# A nanobody against the YolD-like protein of Kroppenstedtia pulmonis

A tyrosine on one helix of the target, the YolD-like family protein from *Kroppenstedtia pulmonis*, lies among side chains from all three CDRs of the starting nanobody. Around it are hydrophobic residues, an acidic loop and an arginine. All structures and binding outcomes here come from computational prediction, not measurement.

Target, possibly one domain of the protein: MNLDRFHLSHWKDLSFEERLKALQDLEHHYAKVQGRKPRNVESEKMPGLNYMGYYDPSQDIIKINEDHIKQDDFHYCCVETVIHEGRHAYQEE

Starting nanobody: QVQLQESGGGLVQAGGSLRLSCAASGITSIILAMAWYRQTPGKQRERIAIIYSSGRTDYVDSVKGRFTISRDDAKNTMYLQMNSLIPEDTAVYYCNLYGLTEEDFEEFWGRGTQVTVSS

This is the structural model for those sequences.
Amino acid sequence: MNLDRFHLSHWKDLSFEERLKALQDLEHHYAKVQGRKPRNVESEKMPGLNYMGYYDPSQDIIKINEDHIKQDDFHYCCVETVIHEGRHAYQEE
Amino acid sequence: QVQLQESGGGLVQAGGSLRLSCAASGITSIILAMAWYRQTPGKQRERIAIIYSSGRTDYVDSVKGRFTISRDDAKNTMYLQMNSLIPEDTAVYYCNLYGLTEEDFEEFWGRGTQVTVSS
């Protein structure tokens, strides 16, 4: 997988939809590398920037704080959520 | 392979200042953040400052207003300016780098540098 979209200079040029797709592609990539089932990655409105994303076991979905996707300064939080919660979902299999 | 080398530690009197440096080499990952940790004997390593690739910074309360993290991207070097030092700041200080690779989100660590603050 080409990871250049996650370099901040490229990430800044992505739309909300393109950022969400990039995060979904990242989950698929790591799921393949780690030999696990890829989860759907979706955004969710949360009360503020201090709310981190999570894995919802009832829906089998990784949820990312919508405001982290919208703001360039929080692309770290988006990436961390995908990776951390993808592992969390795997551990519950 | 990413290698991190800290420098600038030493013995300093209370109220004094030090500037720590962390030089990074062998970078083949996308750098998401760099951080300073510190550890006293018998305690867990504590992250005290972080700088994200965007330039945003965060600090623990015990160092806010006294310590400043910064980065020189041209030199692949991170700094920690430590002012108004107190004996409680005595610790081994570690450089840390958070990178995105094709295989995982990975942390890389330096060897650490000793800071000793005497009264």

Numbering runs sequentially along each chain, without an antibody scheme, and the tyrosine is target Tyr76. Each variant makes one substitution in the nanobody and is compared with the parent sequence, the best design up to that point.

## CDR3 beside target Tyr30

Thr101Ser removes a methyl group from a CDR3 residue whose backbone hydrogen-bonds to target Tyr30. The variant is an equally good predicted binder, and the parent sequence stays. Serine keeps the bond, as expected for a main-chain interaction.

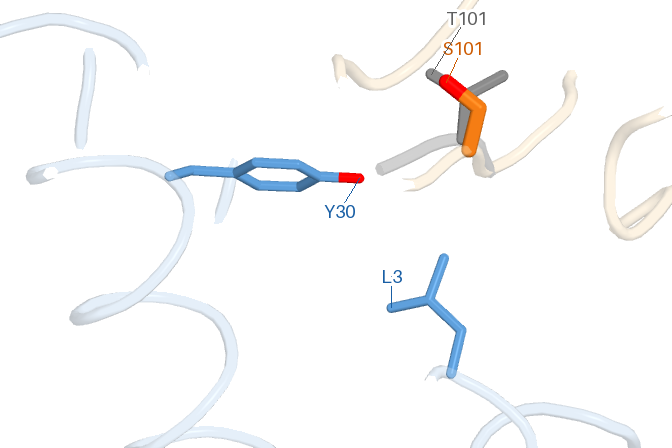
Thr101Ser beside target Leu3 and Tyr30, with the old side chain gray, the new one orange and target residues blue. In every panel, a dashed line is a polar contact in that particular model; the text follows the consensus of the predictions, so the two can differ.

Next door, Leu100Thr replaces a leucine resting against target Phe6, Tyr30 and Val79. This is a much poorer predicted binder, with no reliable placement on the target. Threonine is shorter and brings a hydroxyl into largely nonpolar surroundings, and both features probably count against it.

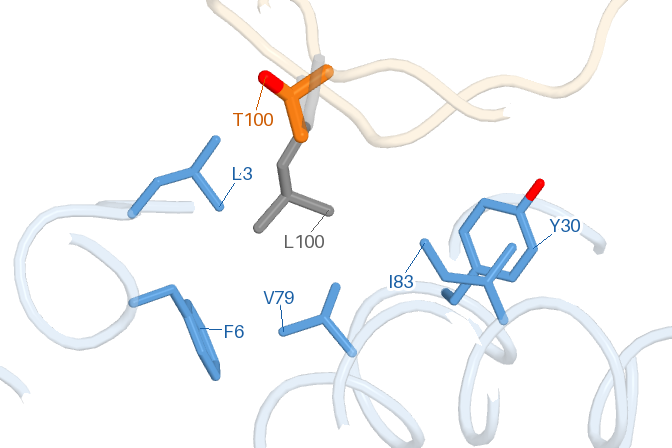
Leu100Thr with target Leu3, Phe6, Tyr30, Val79 and Ile83.

## The acidic loop and the hydrophobic patch

In CDR2, Arg56Asp reverses the charge of a residue that hydrogen-bonds to the backbone of target Asp73 and lies against Phe74. The result is a much poorer predicted binder whose position is uncertain. Aspartate lacks arginine's reach and hydrogen-bond donors, and is likely repelled by the acidic loop.

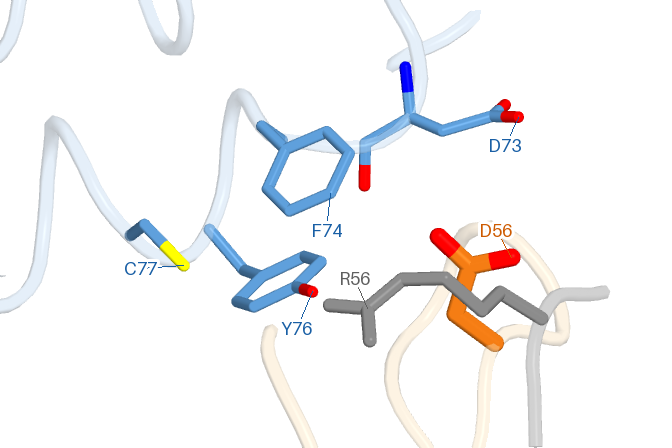
Arg56Asp with target Asp73, Phe74, Tyr76 and Cys77.

Leu32Ile swaps isomers in CDR1, where leucine contacts target Tyr76 and Val79. Small as the change is, it gives a much poorer predicted binder, and no convincing complex forms. Isoleucine branches closer to the backbone, so this spot may demand a particular shape as well as hydrophobicity.

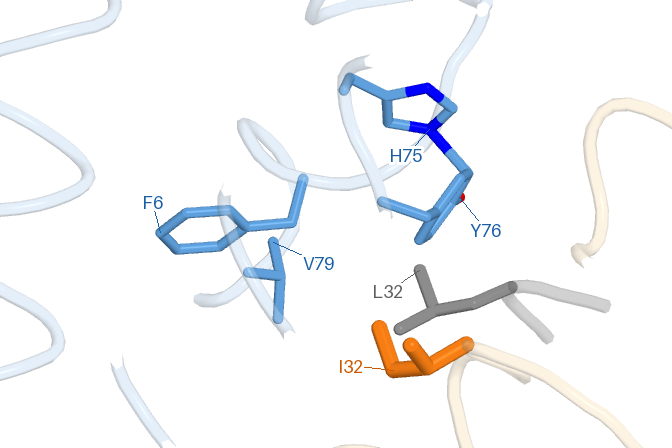
Leu32Ile with target Phe6, His75, Tyr76 and Val79.

Leu100Val shortens the side chain that meets target Phe6, Tyr30 and Val79 while keeping it nonpolar. It is a poorer predicted binder. Valine only grazes target Leu3, Tyr30 and Val79, suggesting that it cannot fill the space. Its loss is smaller than that of the similarly shaped threonine, consistent with an extra cost for polarity.

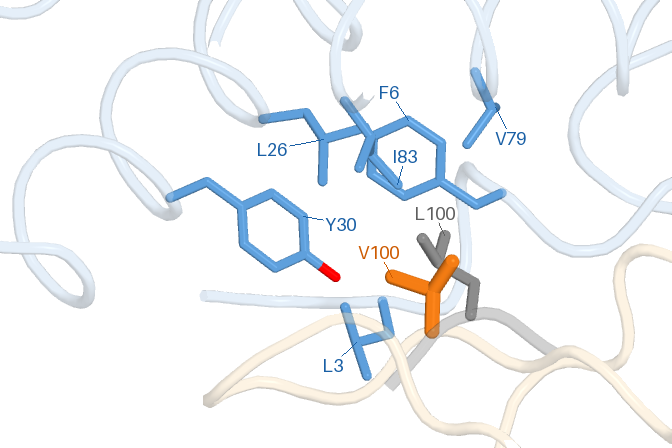
Leu100Val among target Leu3, Phe6, Tyr30, Val79 and Ile83.

Ser53Asn enlarges a CDR2 residue that just brushes target Leu8 and His75. The variant is neither a better nor a poorer predicted binder, and is not kept. Asparagine makes fuller contact with Leu8, but a polar amide probably gains little against a leucine.

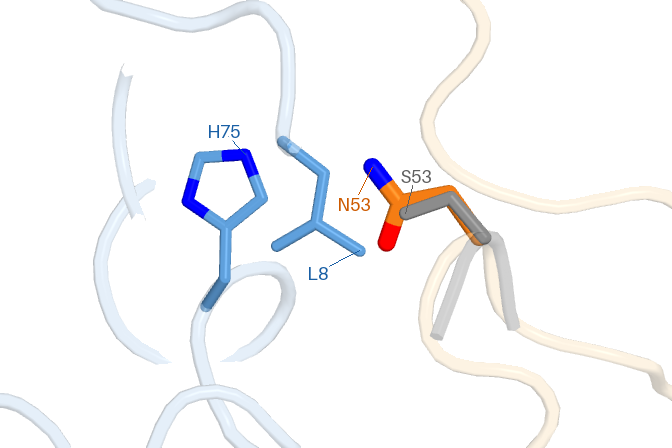
Ser53Asn beside target Leu8 and His75.

Leu100Tyr brings an aromatic ring to leucine's place between target Phe6, Tyr30 and Val79. A much poorer predicted binder results, with no dependable docking. The rigid ring and its hydroxyl are probably more than this space can accommodate.

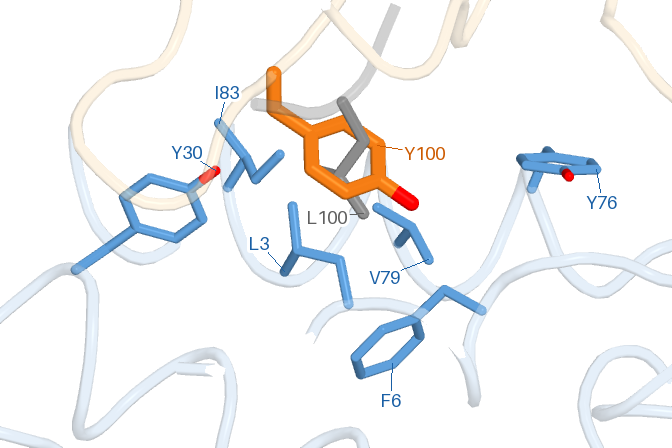
Leu100Tyr with target Leu3, Phe6, Tyr30, Tyr76, Val79 and Ile83.

Arg56Gln puts a neutral amide where arginine engages the backbone of target Asp73 and the ring of Phe74. It is a poorer predicted binder, and its placement is unresolved. Glutamine costs less than aspartate did, which suggests that losing the long, positive side chain hurts and adding a negative charge hurts further.

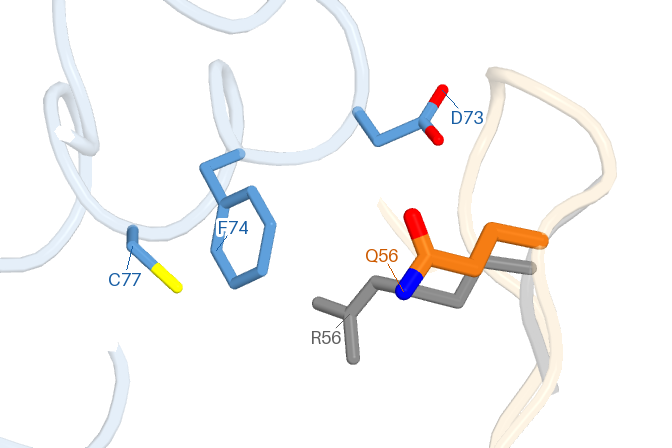
Arg56Gln with target Asp73, Phe74 and Cys77.

Leu100Ile changes the branching, but not the size, of the residue touching target Phe6, Tyr30 and Val79. This is a comparable predicted binder, and the parent sequence keeps leucine. Isoleucine leans toward target Leu3 and Phe6, while nanobody Phe105 loses contact with Tyr76. Position 100 seems to need an aliphatic side chain of this volume, with some freedom in shape.

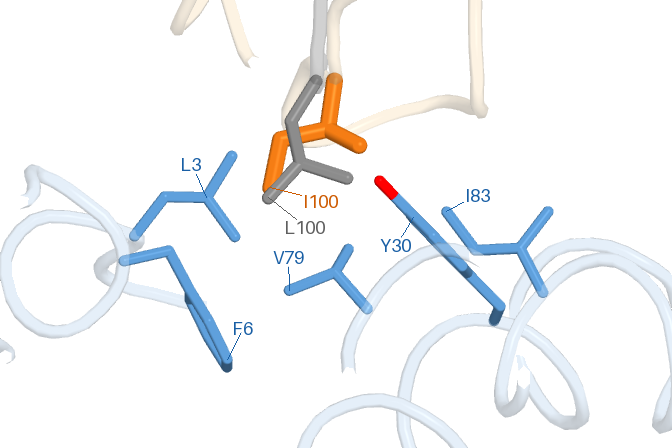
Leu100Ile with target Leu3, Phe6, Tyr30, Val79 and Ile83.

Ser54Asp adds a charge to a CDR2 residue lying against target Asp73. The variant is a much poorer predicted binder and finds no well-defined position. Repulsion between neighboring carboxylates is the likely cause, as proposed for aspartate at position 56.

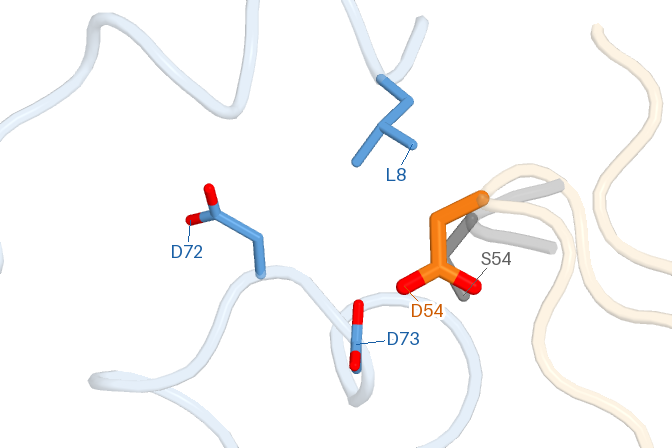
Ser54Asp, with the variant laid onto the earlier design's pose, near target Leu8, Asp72 and Asp73.

## Along the helix from Tyr76 to Arg87

Phe105Leu replaces a CDR3 ring that touches target Tyr76 and Ile83. The variant is a better predicted binder and becomes the parent sequence. Leucine keeps both contacts and adds one with target Glu80, while nanobody Ser54 gains a hydrogen bond to Asp73. The smaller, more flexible side chain may let the whole nanobody settle more closely against the target.

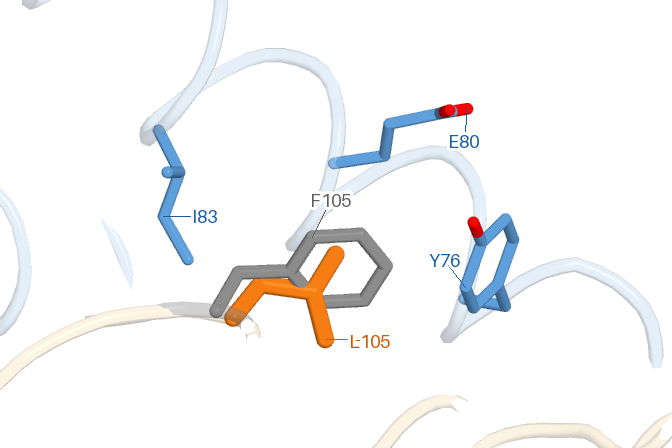
Phe105Leu with target Tyr76, Glu80 and Ile83.

Leu32His introduces a polar ring where leucine now contacts target His75, Tyr76 and Val79. It is a much poorer predicted binder, without a trustworthy binding arrangement. Histidine and isoleucine differ chemically, but neither reproduces leucine's shape, which points to a close steric fit here.

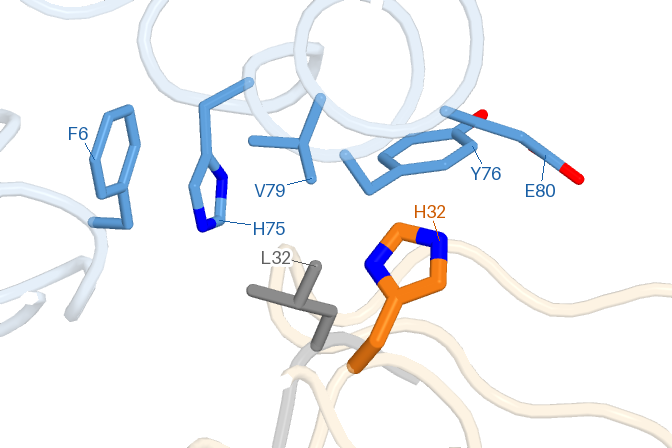
Leu32His with target Phe6, His75, Tyr76, Val79 and Glu80.

Asp104Glu lengthens the CDR3 residue that forms a salt bridge with target Arg87. This too is a much poorer predicted binder. The salt bridge survives, but nanobody Leu105 loses target Tyr76 and Glu80, and Ser54 loses its hydrogen bond to Asp73. Keeping the charge pair with a longer side chain may push the rest of the interface out of register.

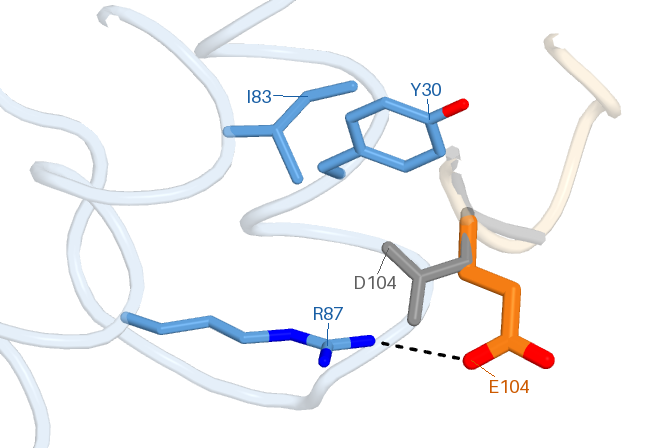
Asp104Glu with target Tyr30, Ile83 and Arg87.

Tyr52Trp enlarges the CDR2 ring lying against target Tyr76, and yields a much poorer predicted binder. Tryptophan still touches Tyr76, and nanobody Tyr98 gains a hydrogen bond to target Glu80. However, nanobody Ala33 and Tyr98 both lose Tyr76, and Arg56 loses its bond to the Asp73 backbone. The larger ring probably shifts the surfaces relative to each other.

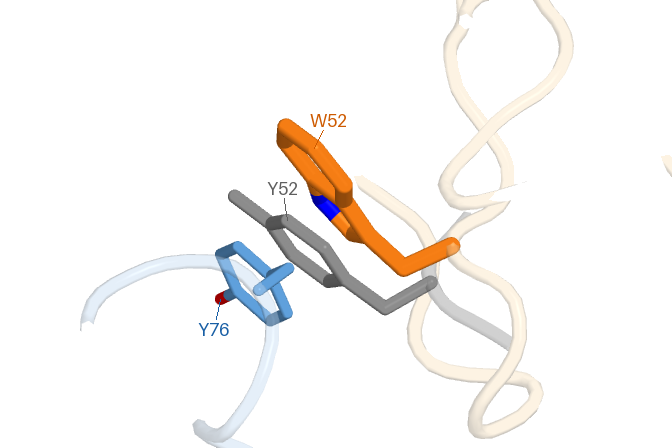
Tyr52Trp beside target Tyr76.

Leu105Asn makes the residue against target Tyr76, Glu80 and Ile83 polar. The outcome is a much poorer predicted binder. Asparagine retains Ile83 and hydrogen-bonds to target Arg87, and the backbones of nanobody residues 104 and 105 bond to Tyr30. Yet its contacts with Tyr76 and Glu80 disappear, as do the bonds from Ser54 and Arg56 to Asp73. The new hydrogen bonds apparently do not repay those losses.

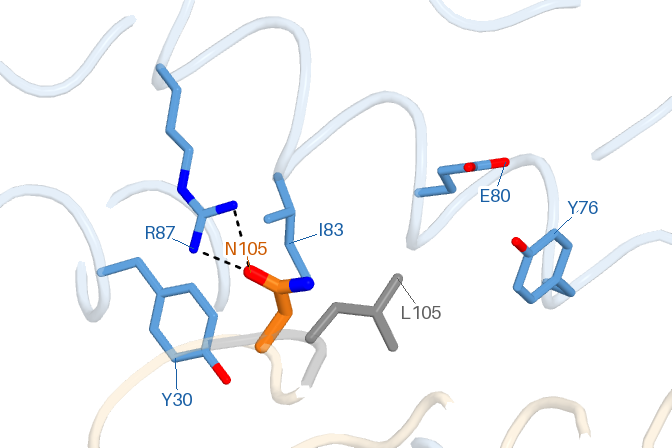
Leu105Asn with target Tyr30, Tyr76, Glu80, Ile83 and Arg87.

## The side chains around Tyr76

Tyr52Ile exchanges the ring against target Tyr76 for a branched aliphatic group. It is a much poorer predicted binder. Isoleucine still reaches Tyr76, but nanobody Leu105 no longer does. Together with the tryptophan result, this suggests that tyrosine's particular size and flat face help seat the target ring.

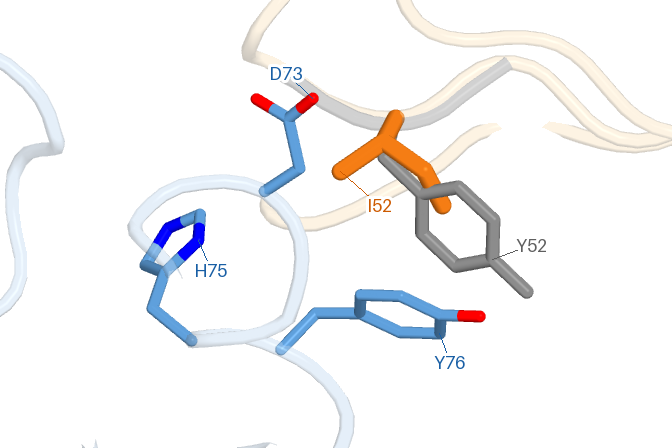
Tyr52Ile with target Asp73, His75 and Tyr76.

Tyr98Lys replaces another ring touching target Tyr76, this time in CDR3. Here the variant is a better predicted binder, and it becomes the parent sequence, carrying Leu105 with it. Lysine still lies against Tyr76, and the unchanged contacts do not explain the gain. A positive charge near target Glu80 might help, although no salt bridge appears.

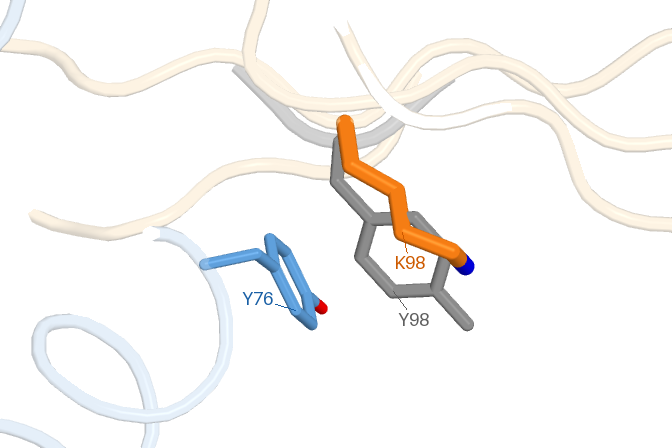
Tyr98Lys beside target Tyr76.

Tyr52Arg places a long, positive side chain at the CDR2 contact with target Tyr76. The variant is a poorer predicted binder. Arginine maintains that contact, but nanobody Arg56 loses its bond to the Asp73 backbone and Leu105 loses Tyr76. Every replacement at position 52 thus touches the ring while disturbing other contacts, implying that tyrosine helps position its neighbors.

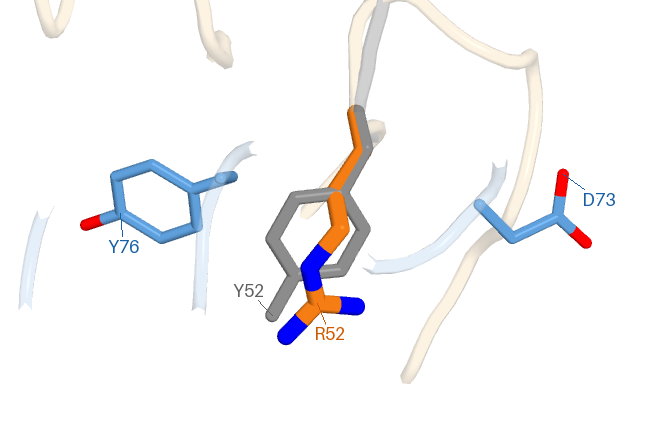
Tyr52Arg with target Asp73 and Tyr76.

Leu105Tyr returns an aromatic ring to the position contacting target Tyr76, Glu80 and Ile83. This makes a much poorer predicted binder. Tyrosine keeps only Ile83, and nanobody Arg56 no longer rests against Asp73, although Asp104 gains hydrogen bonds to target Tyr30 and Gln34. As with phenylalanine, the ring seems to fit the helix less well than leucine, and the hydroxyl may add to the mismatch.

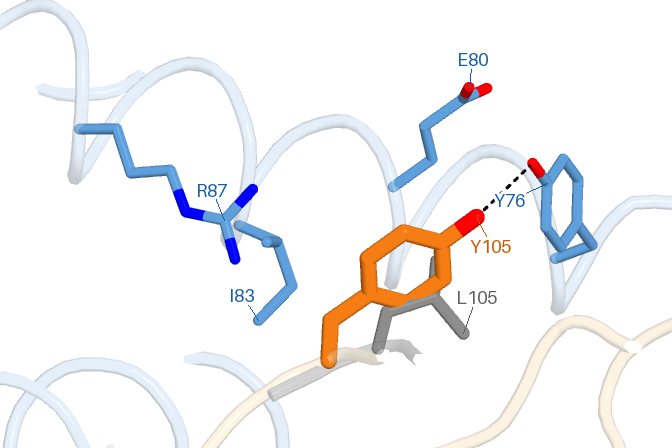
Leu105Tyr with target Tyr76, Glu80, Ile83 and Arg87.

## What the target wants

The best design overall is Tyr98Lys/Phe105Leu. It is a much better predicted binder than the starting nanobody, though the modelled interface is only moderately confident.

Final nanobody: QVQLQESGGGLVQAGGSLRLSCAASGITSIILAMAWYRQTPGKQRERIAIIYSSGRTDYVDSVKGRFTISRDDAKNTMYLQMNSLIPEDTAVYYCNLKGLTEEDLEEFWGRGTQVTVSS

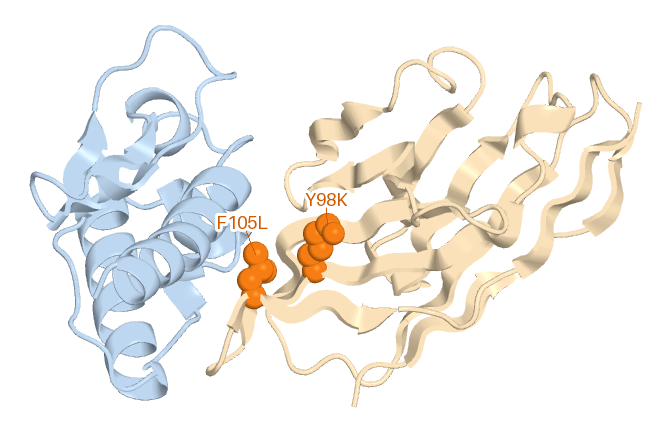
The whole final complex, with the target pale blue, the nanobody pale orange and the side chains that differ from the start as orange spheres.

The predictions favor a closely fitted collar around target Tyr76, formed by nanobody Leu32, Tyr52, Lys98 and Leu105. Positions 32 and 52 accept none of the replacements tried. Position 98 does better with lysine than tyrosine, and position 105 prefers leucine to either an aromatic ring or asparagine.

For the patch formed by target Leu3, Phe6, Tyr30 and Val79, they favor leucine or isoleucine at nanobody position 100, over anything shorter, polar or aromatic that was tried. Nanobody Ile30 also contacts this end of the site but is untested. Nanobody residues 101 and 102 hydrogen-bond through their backbones to target Tyr30 and His29, and position 101 takes serine or threonine, much as position 53 takes serine or asparagine.

At the charged edges, the predictions favor nanobody Ser54 and Arg56 facing target Asp73, and the short Asp104 facing target Arg87. They argue against acidic side chains next to Asp73, against lengthening Asp104, and against trading the fit around Tyr76 for extra hydrogen bonds elsewhere.